# Editing a minibinder against a bacterial DUF3303 protein

The target was a bacterial protein containing a DUF3303 domain. Its binding site combined a helix bearing exposed tyrosines with neighbouring loops and strands.

Target sequence: MLFMVIEKFKDSRAKEIYYRYQQKGRMLPDGLKYIDSWVEVNLNRCFQLMECDDLTLFQEWILEWQDLVEFEVIPVVSSEDAVKVNAQMNAVEDIYDENPF

Starting minibinder, 89 residues: QSLYENMQLLELARIVTERFQNGESLEEIERFLIEERGFSEAEAREVIEILQNAARIAAEEGGRGGNAHETLALVFSILDILERRRAAQ

The predicted pose of the binder on its target:
């Protein structure tokens, strides 16, 4: 499953985030995958695309960072997958309409 | 003067970070520092070690580079080196 993770840096703690990251990276538990990220122009937030099948891995990861960062974890789908799912739903409805029982 | 010098150091830290994140080799960046910016081999090596660690983290984590944590860590770590270099002059 894909998630957009919004990271809000606490109260000018950006330097501490830098030093921890430079030393240890993201400290991702196995099964929590980093894909890509974008930083807000004012450097207050990061929008990070991640992949995970076990939500408890987010709980483990947040423990390493919650002193410096506030998190929102938002389940998402790609626009392509959203279109594909809609096309599949329409095809299923057509089958039922053509062969009413 | 010191404000102007601080802005020059920050700009250099940003340039090195950007070249690294745009995929320039560490050898090309090292050559830039030595040949164009007047770094000694020892000074350039300090910067390259920061970039090597960032490359190691990127390889371990996968995903797309240039993220906020990488960018901030690089700019501030390199800036620390540049400030120490200036103070030693």
């Amino acid at each position: 499953m894909l998630f957009m993770v919004i990271e809000k840096f606490k109260d000018s703690r950006a330097k501490e985030i830098y030093y921890r990251y430079q030393q240890k990276g993201r400290m991702l538990p196995d099964g929590l995958k980093y894909i890509d990220s974008w930083v807000e122009v004012n450097l207050n937030r990061c929008f990070q695309l991640m992949e995970c099948d076990d939500l408890t891995l987010f709980q483990e990861w947040i423990l390493e960072w919650q002193d410096l960062v506030e998190f929102e974890v938002i389940p998402v789908v790609s626009s392509e997958d959203a279109v594909k799912v809609n096309a599949q739903m329409n095809a299923v409805e057509d089958i039922y309409d053509e062969n009413p029982f | 003067q010191s404000l102007y010098e601080n802005m020059q150091l920050l700009e250099l830290a940003r340039i090195v970070t950007e070249r690294f994140q745009n995929g320039e080799s560490l050898e090309e960046i090292e050559r830039f520092l030595i040949e164009e910016r007047g770094f000694s081999e020892a000074e350039a090596r300090e910067v390259i070690e920061i970039l090597q660690n960032a490359a190691r983290i990127a390889a371990e984590e996968g995903g797309r580079g240039g993220n906020a944590h990488e960018t901030l860590a690089l700019v501030f770590s390199i800036l620390d080196i540049l400030e120490r270099r200036r103070a030693a002059q």

All structures and changes in binding described here were predicted, and none was measured.

In the starting model, binder helices 3 and 4 lay against the target's Tyr18, Tyr21 and Gln22. Binder Glu61 paired with target Arg26, while the loop between those helices met the strand carrying target Tyr34, Ile35 and Asp36. Each mutant was built on the running best, initially this design, and compared with it.

## Mutant 1: A73S/F76M

The A73S/F76M variant looked like a worse binder than the running best in the prediction. In helix 4, Ala73 had packed against target Tyr18, Tyr21 and Gln22, and Phe76 against Tyr18. The edits added a hydroxyl and exchanged a ring for a flexible chain, but the complex was too uncertain to show how either settled.

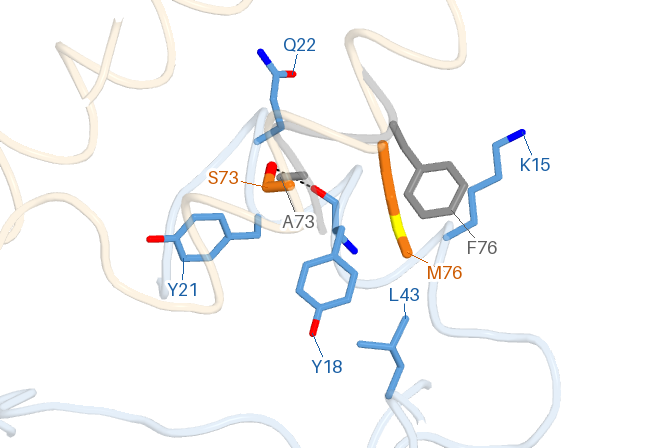
A73S and F76M near target Tyr18, Tyr21 and Gln22, with old side chains gray, new ones orange and target residues blue. The close-ups each come from a single predicted structure, whose polar contacts are dashed; some don't hold up in repeat predictions, and the text doesn't count them.

## Mutant 2: I50Y/N53Q/R64H

Relative to the running best, I50Y/N53Q/R64H weakened the predicted association. In helix 3, Ile50 had grazed target Gln22 and Asn53 had hydrogen-bonded to its backbone. Loop residue Arg64 had formed a salt bridge with target Asp36, which a shorter, mostly neutral histidine would struggle to keep. No reliable pose emerged to confirm this.

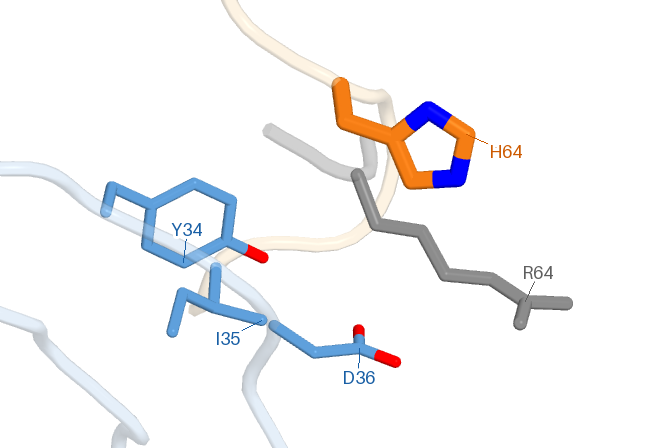
R64H beside target Tyr34, Ile35 and Asp36.

## Mutant 3: E61M/A73G

The outcome of E61M/A73G was a predicted loss of binding. Glu61, in helix 3, had held target Arg26 through a salt bridge and a backbone hydrogen bond. Methionine lacks the charge, while glycine at 73 removes a packing methyl group and tends to loosen helices. Either could explain the poorly defined complex.

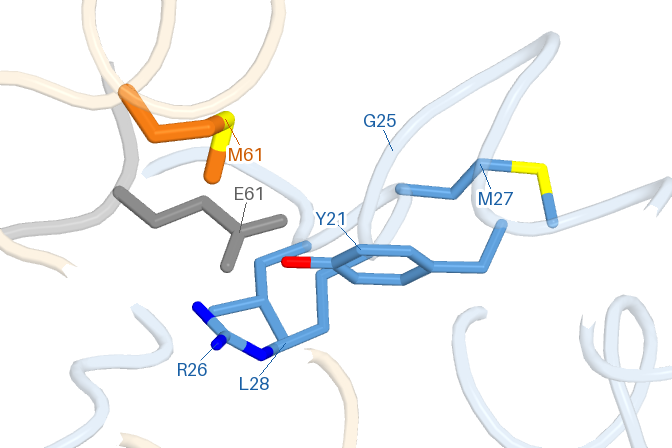
E61M near target Tyr21, Gly25 and Arg26.

## Mutant 4: R56Q/R64K/D80N

The R56Q/R64K/D80N variant was predicted to bind less well, and its placement was uncertain. Arg56 in helix 3 had only brushed target Gln23, and Asp80 in helix 4 had no stable partner. Lysine kept the positive charge at 64, so charge there was apparently not enough to sustain this combination.

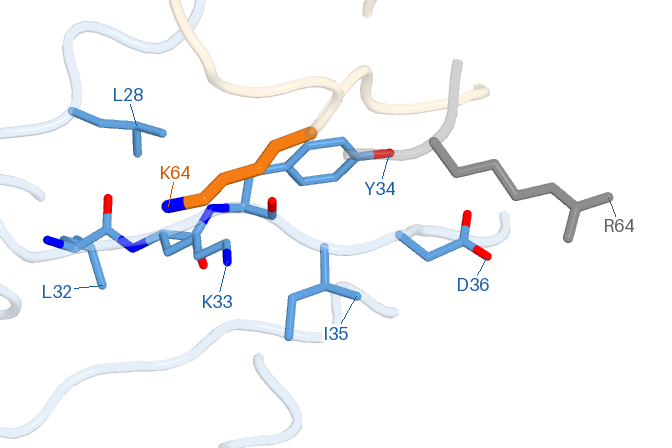
R64K, overlaid on the earlier pose, beside target Tyr34, Ile35 and Asp36.

## Mutant 5: G63E/R64S

G63E/R64S weakened the modelled association and left no dependable pose. Gly63 had lightly touched target Tyr34 and Ile35, next to the backbone hydrogen bonds Arg64 made with them. Replacing glycine may have restricted the loop, and the pair of edits put an acid near target Asp36 while removing its positive partner.

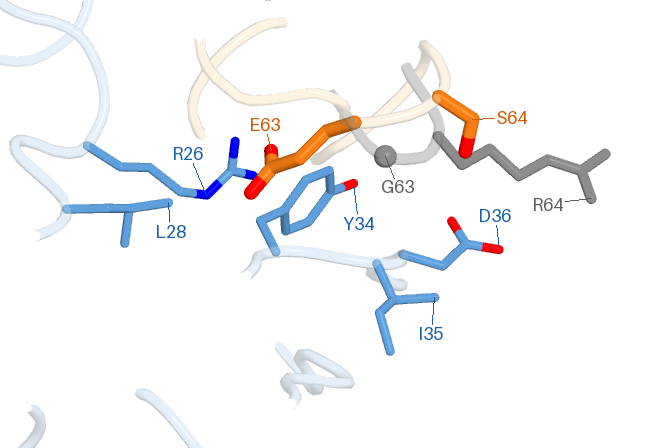
G63E and R64S, overlaid on the earlier pose, near target Tyr34, Ile35 and Asp36.

## Mutant 6: E61G/A73Y

The computed outcome of E61G/A73Y was a loss of binding, with the docking unresolved. Glycine removed the side chain that had paired with target Arg26. Tyrosine put a large ring where Ala73 had fitted against target Tyr18, Tyr21 and Gln22, so crowding was also plausible.

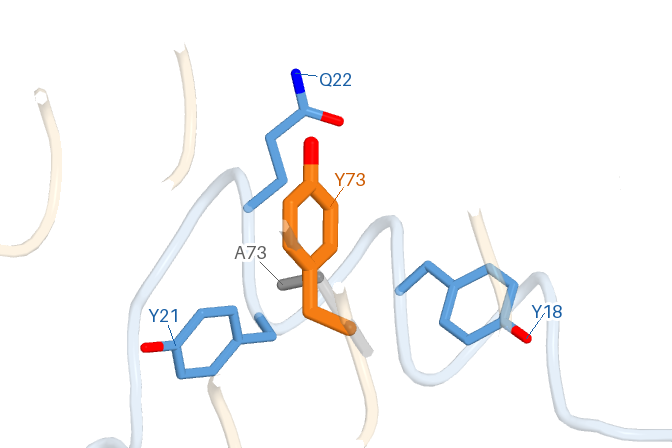
A73Y among target Tyr18, Tyr21 and Gln22.

## Mutant 7: R64H/E70G/F76L

The R64H/E70G/F76L variant looked like a weaker binder in the model, which could not place it reliably. Histidine again replaced the partner of target Asp36, and leucine offered target Tyr18 less surface than Phe76 had. Glu70 had only skimmed target Tyr21, but glycine there may have destabilized helix 4.

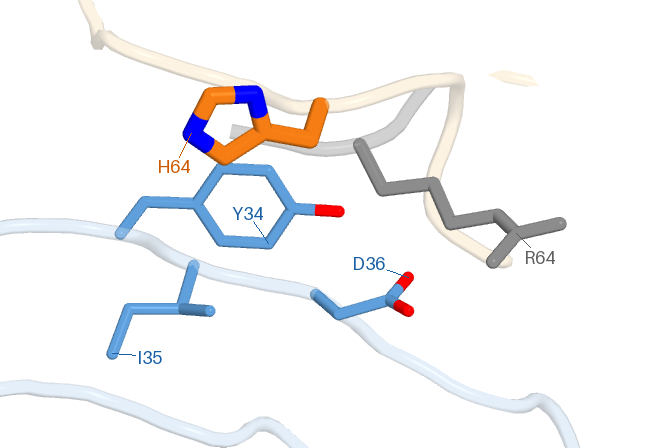
R64H, overlaid on the earlier pose, next to target Tyr34, Ile35 and Asp36.

## Mutant 8: N53Y/D80Y

Relative to the running best, N53Y/D80Y weakened the computed association. Tyrosine probably could not reproduce the hydrogen bond from the compact Asn53 amide to the backbone of target Gln22. Asp80 had no lasting contact to lose, and the new pose was too doubtful to assess either ring.

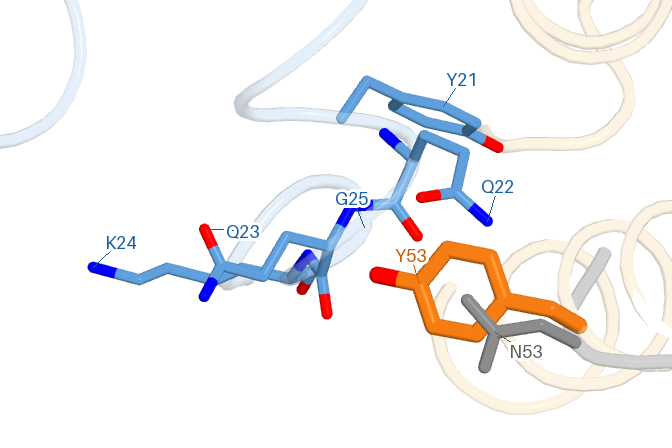
N53Y, overlaid on the earlier pose, near target Gln22 and Gln23.

## Mutant 9: R56S/G63M/R64L

R56S/G63M/R64L brought a predicted loss of binding and no credible pose. Arg56 and Gly63 had been marginal contacts, whereas Arg64 had paired with target Asp36. Two hydrophobic side chains in the loop may have suited that acidic strand position poorly.

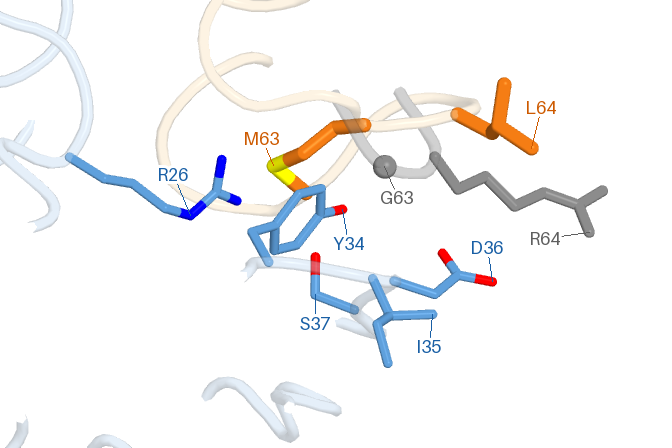
G63M and R64L, overlaid on the earlier pose, near target Tyr34, Ile35 and Asp36.

## Mutant 10: E70Q/D80Y

The E70Q/D80Y variant was predicted to be a worse binder, with an unsettled pose. Both edits removed negative charge from helix 4. Glu70 had only grazed target Tyr21 and Asp80 had no regular partner, so the contacts did not explain the result.

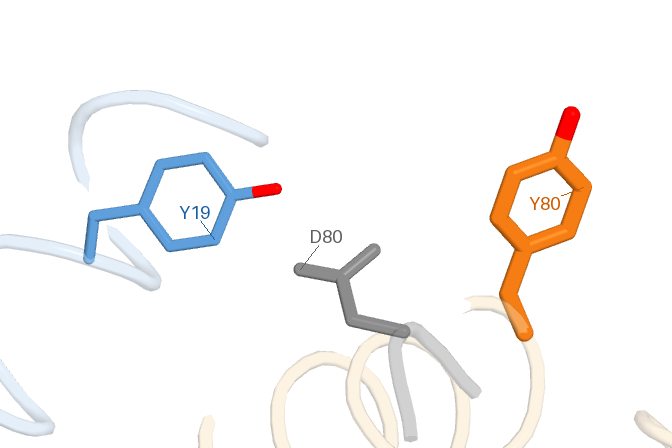
D80Y, overlaid on the earlier pose, near target Tyr19.

## Mutant 11: N67E/A68P/F76Q

N67E/A68P/F76Q weakened the predicted association. Loop residue Asn67 had hydrogen-bonded to target Arg26 and Tyr34, Ala68 had packed on target Val39, and Phe76 on target Tyr18. Glutamate cannot donate hydrogen bonds as asparagine does, proline constrains the backbone, and glutamine is polar. With no trustworthy pose, the cause stayed open.

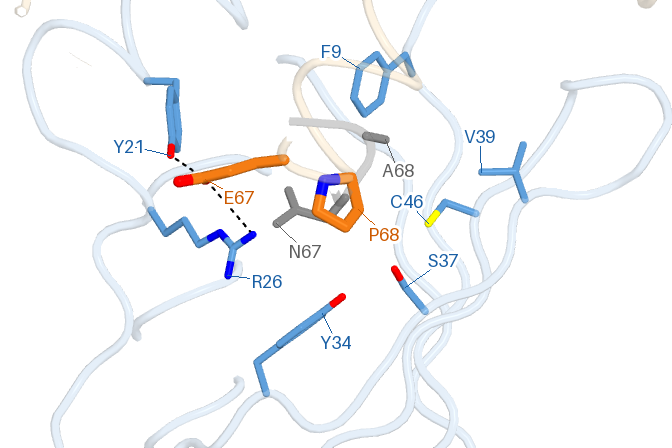
N67E and A68P near target Arg26, Tyr34 and Val39.

## Mutant 12: E61I/D80E

The outcome of E61I/D80E was a modelled loss of binding, without a clear docking arrangement. The edit at 80 conserved charge, whereas isoleucine at 61 could not form the salt bridge to target Arg26. That made position 61 the likelier, though unproven, cause.

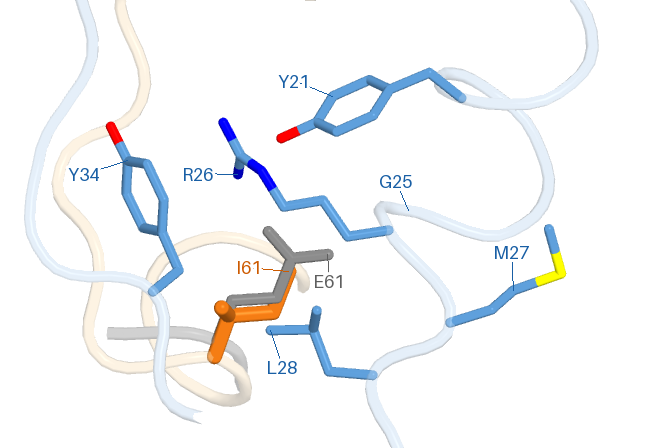
E61I, overlaid on the earlier pose, near target Tyr21 and Arg26.

## Mutant 13: L72Q/A73R

The L72Q/A73R variant looked like a worse binder, and its predicted pose was unreliable. Leu72 had packed between target Tyr18 and Leu43, with Ala73 also against Tyr18. A polar amide beside a long, charged side chain probably matched this largely hydrophobic patch badly.

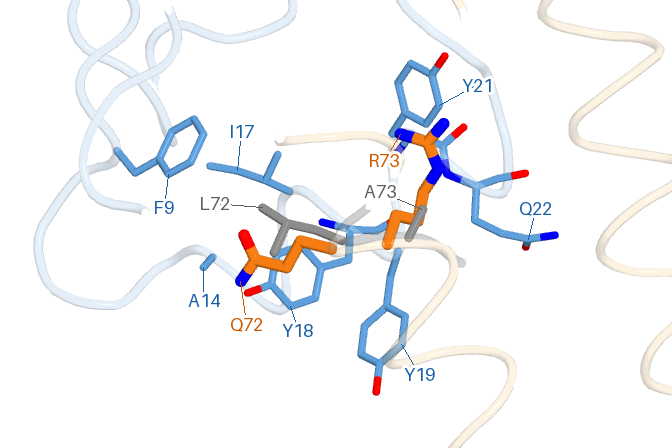
L72Q and A73R, overlaid on the earlier pose, near target Tyr18, Tyr21 and Gln22.

## Mutant 14: E61R/L72T

Relative to the running best, E61R/L72T weakened the modelled association. Arginine at 61 would face target Arg26 with a like charge, and threonine might be too short to span target Tyr18 and Leu43 as Leu72 had. No convincing pose emerged, and the starting design remained the running best.

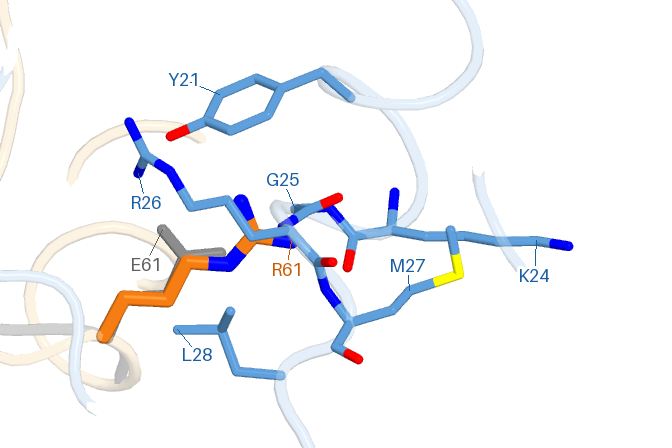
E61R, overlaid on the earlier pose, near target Gly25 and Arg26.

## Mutant 15: H69A/L72M

The outcome of H69A/L72M was a predicted gain in binding. In helix 4, Ala69 still packed on target Tyr21, as histidine had, and Met72 kept the contacts with target Tyr18 and Leu43. Binder Arg64 gained a hydrogen bond to the backbone of target Ser37. A smaller residue alongside a flexible hydrophobic one may have let the helix seat better. Both edits were carried forward.

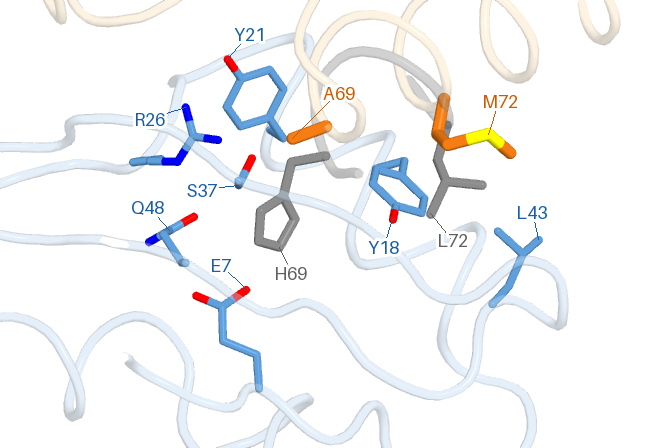
H69A and L72M near target Tyr18, Tyr21 and Leu43.

## Mutant 16: A73S/F76M/L82R

The A73S/F76M/L82R variant looked like a far better binder than the running best in the prediction. Ser73 gave up alanine's packing on target Tyr18 and Tyr21 but hydrogen-bonded to Gln22. Met76 kept the contacts Phe76 now had with target Lys15 and Tyr18 and also reached Ala14. Position 82 had no steady contact before or after.

Binder helix 1 gained contacts too: Leu3 packed on target Val41, and Asn6 bonded to the Val41 backbone and packed on Leu43. The hydrogen bonds from binder Arg64 to target Ser37 and from binder Asn67 to target Tyr34 were lost.

A73S/F76M had fared worse in the first mutant, so the difference presumably lay in the H69A/L72M background, L82R, or both. All three edits were kept.

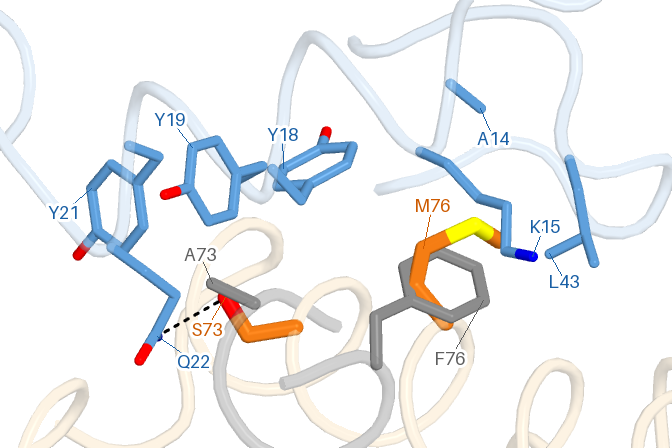
A73S and F76M near target Ala14, Lys15, Tyr18 and Gln22.

## Mutant 17: I50L/I57T/M72I

Relative to the running best, I50L/I57T/M72I greatly weakened the predicted association and left the pose undetermined. Ile50 had packed on target Gln22, Ile57 on target Tyr21, Gln22 and Gly25, and Met72 on target Tyr18, Val39 and Leu43. Branched isoleucine may have lacked methionine's reach, although the leucine at 50 or the polar threonine at 57 could also have been responsible.

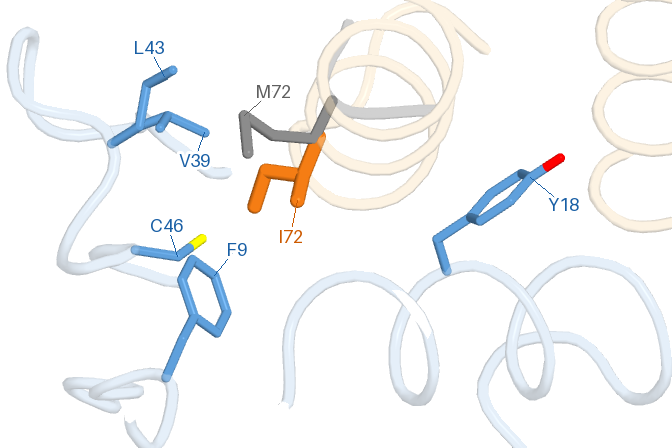
M72I near target Tyr18, Val39 and Leu43.

## Mutant 18: I57A/G66E

I57A/G66E produced a computed gain in binding. Ala57 kept only target Tyr21 among isoleucine's partners. Loop residue Glu66 brushed target Tyr34, Asp36 and Ser37, where glycine had made no lasting contact.

Target Tyr21 gained hydrogen bonds from the binder's Ala58 backbone and from Glu61, which also packed against it. Binder Asn53 lost its hydrogen bonds to target Gln22, and binder Leu10 left target Val41. Less bulk at 57 may have let helix 3 settle around Tyr21, though neither edit was tested alone. Both were carried forward.

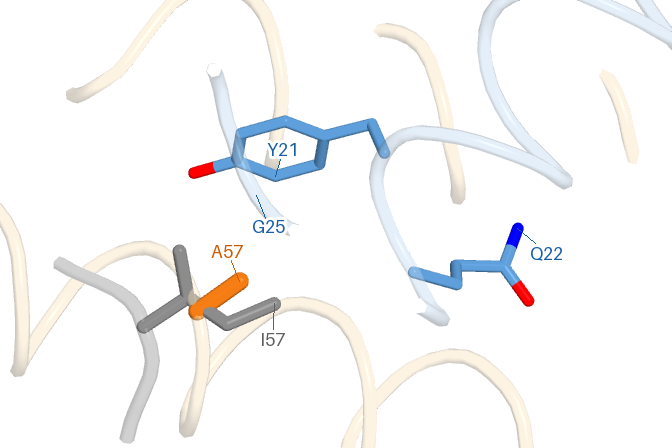
I57A beside target Tyr21, Gln22 and Gly25.

## Mutant 19: N53D/E66I

The N53D/E66I variant was predicted to be a far worse binder, with no reliable placement. Asn53 had packed on target Gln22, and aspartate put a charge there that may have lacked a partner. Isoleucine made the lightly contacting loop position 66 hydrophobic. These modest contacts did not explain so large a drop.

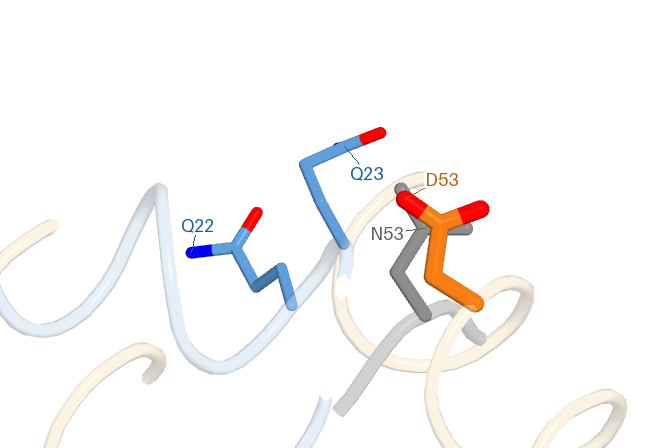
N53D, overlaid on the earlier pose, near target Gln22 and Gln23.

## What the target wanted from a binder

The best design was mutant 18, carrying I57A/G66E/H69A/L72M/A73S/F76M/L82R. It had a confidently modelled interface and was predicted to bind far better than the start.

Final sequence: QSLYENMQLLELARIVTERFQNGESLEEIERFLIEERGFSEAEAREVIEILQNAARAAAEEGGRGENAAETMSLVMSILDIRERRRAAQ

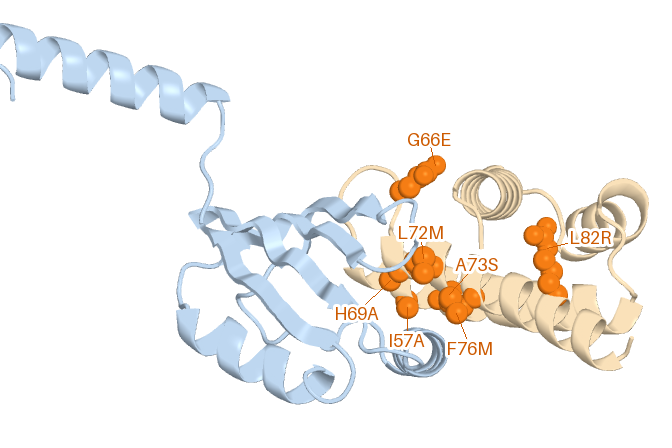
The final complex, with the target pale blue, the binder pale orange and side chains that differ from the start as orange spheres.

The predictions favored small binder residues against the target's helix: Ala57 and Ala69 on Tyr21, and Ser73 on Gln22. They favored flexible hydrophobic chains nearby, with Met72 across target Tyr18, Val39 and Leu43, and Met76 on target Ala14 and Lys15. Binder Leu3, Asn6, Leu10 and Val75 covered the target loop from Val41 to Leu43, while binder Ala68 lay against target Ser37, Trp38 and Val39.

Around this core, the models favored acidic Glu61 against target Arg26 and Tyr21, with binder Asn67 hydrogen-bonding to both. Binder Asp80 ended up in a salt bridge with target Lys15. Every mutant replacing Arg64 fared worse, although its final contact was only a backbone hydrogen bond to target Ile35.

The predictions disfavored combinations that removed the acid at 61, replaced Asn53, put bulk at 73, or placed polar or beta-branched residues at 72. Since edits always came in groups, these preferences are inferences, and A73S/F76M showed that the same pair could be part of a predicted loss or gain depending on the rest of the binder.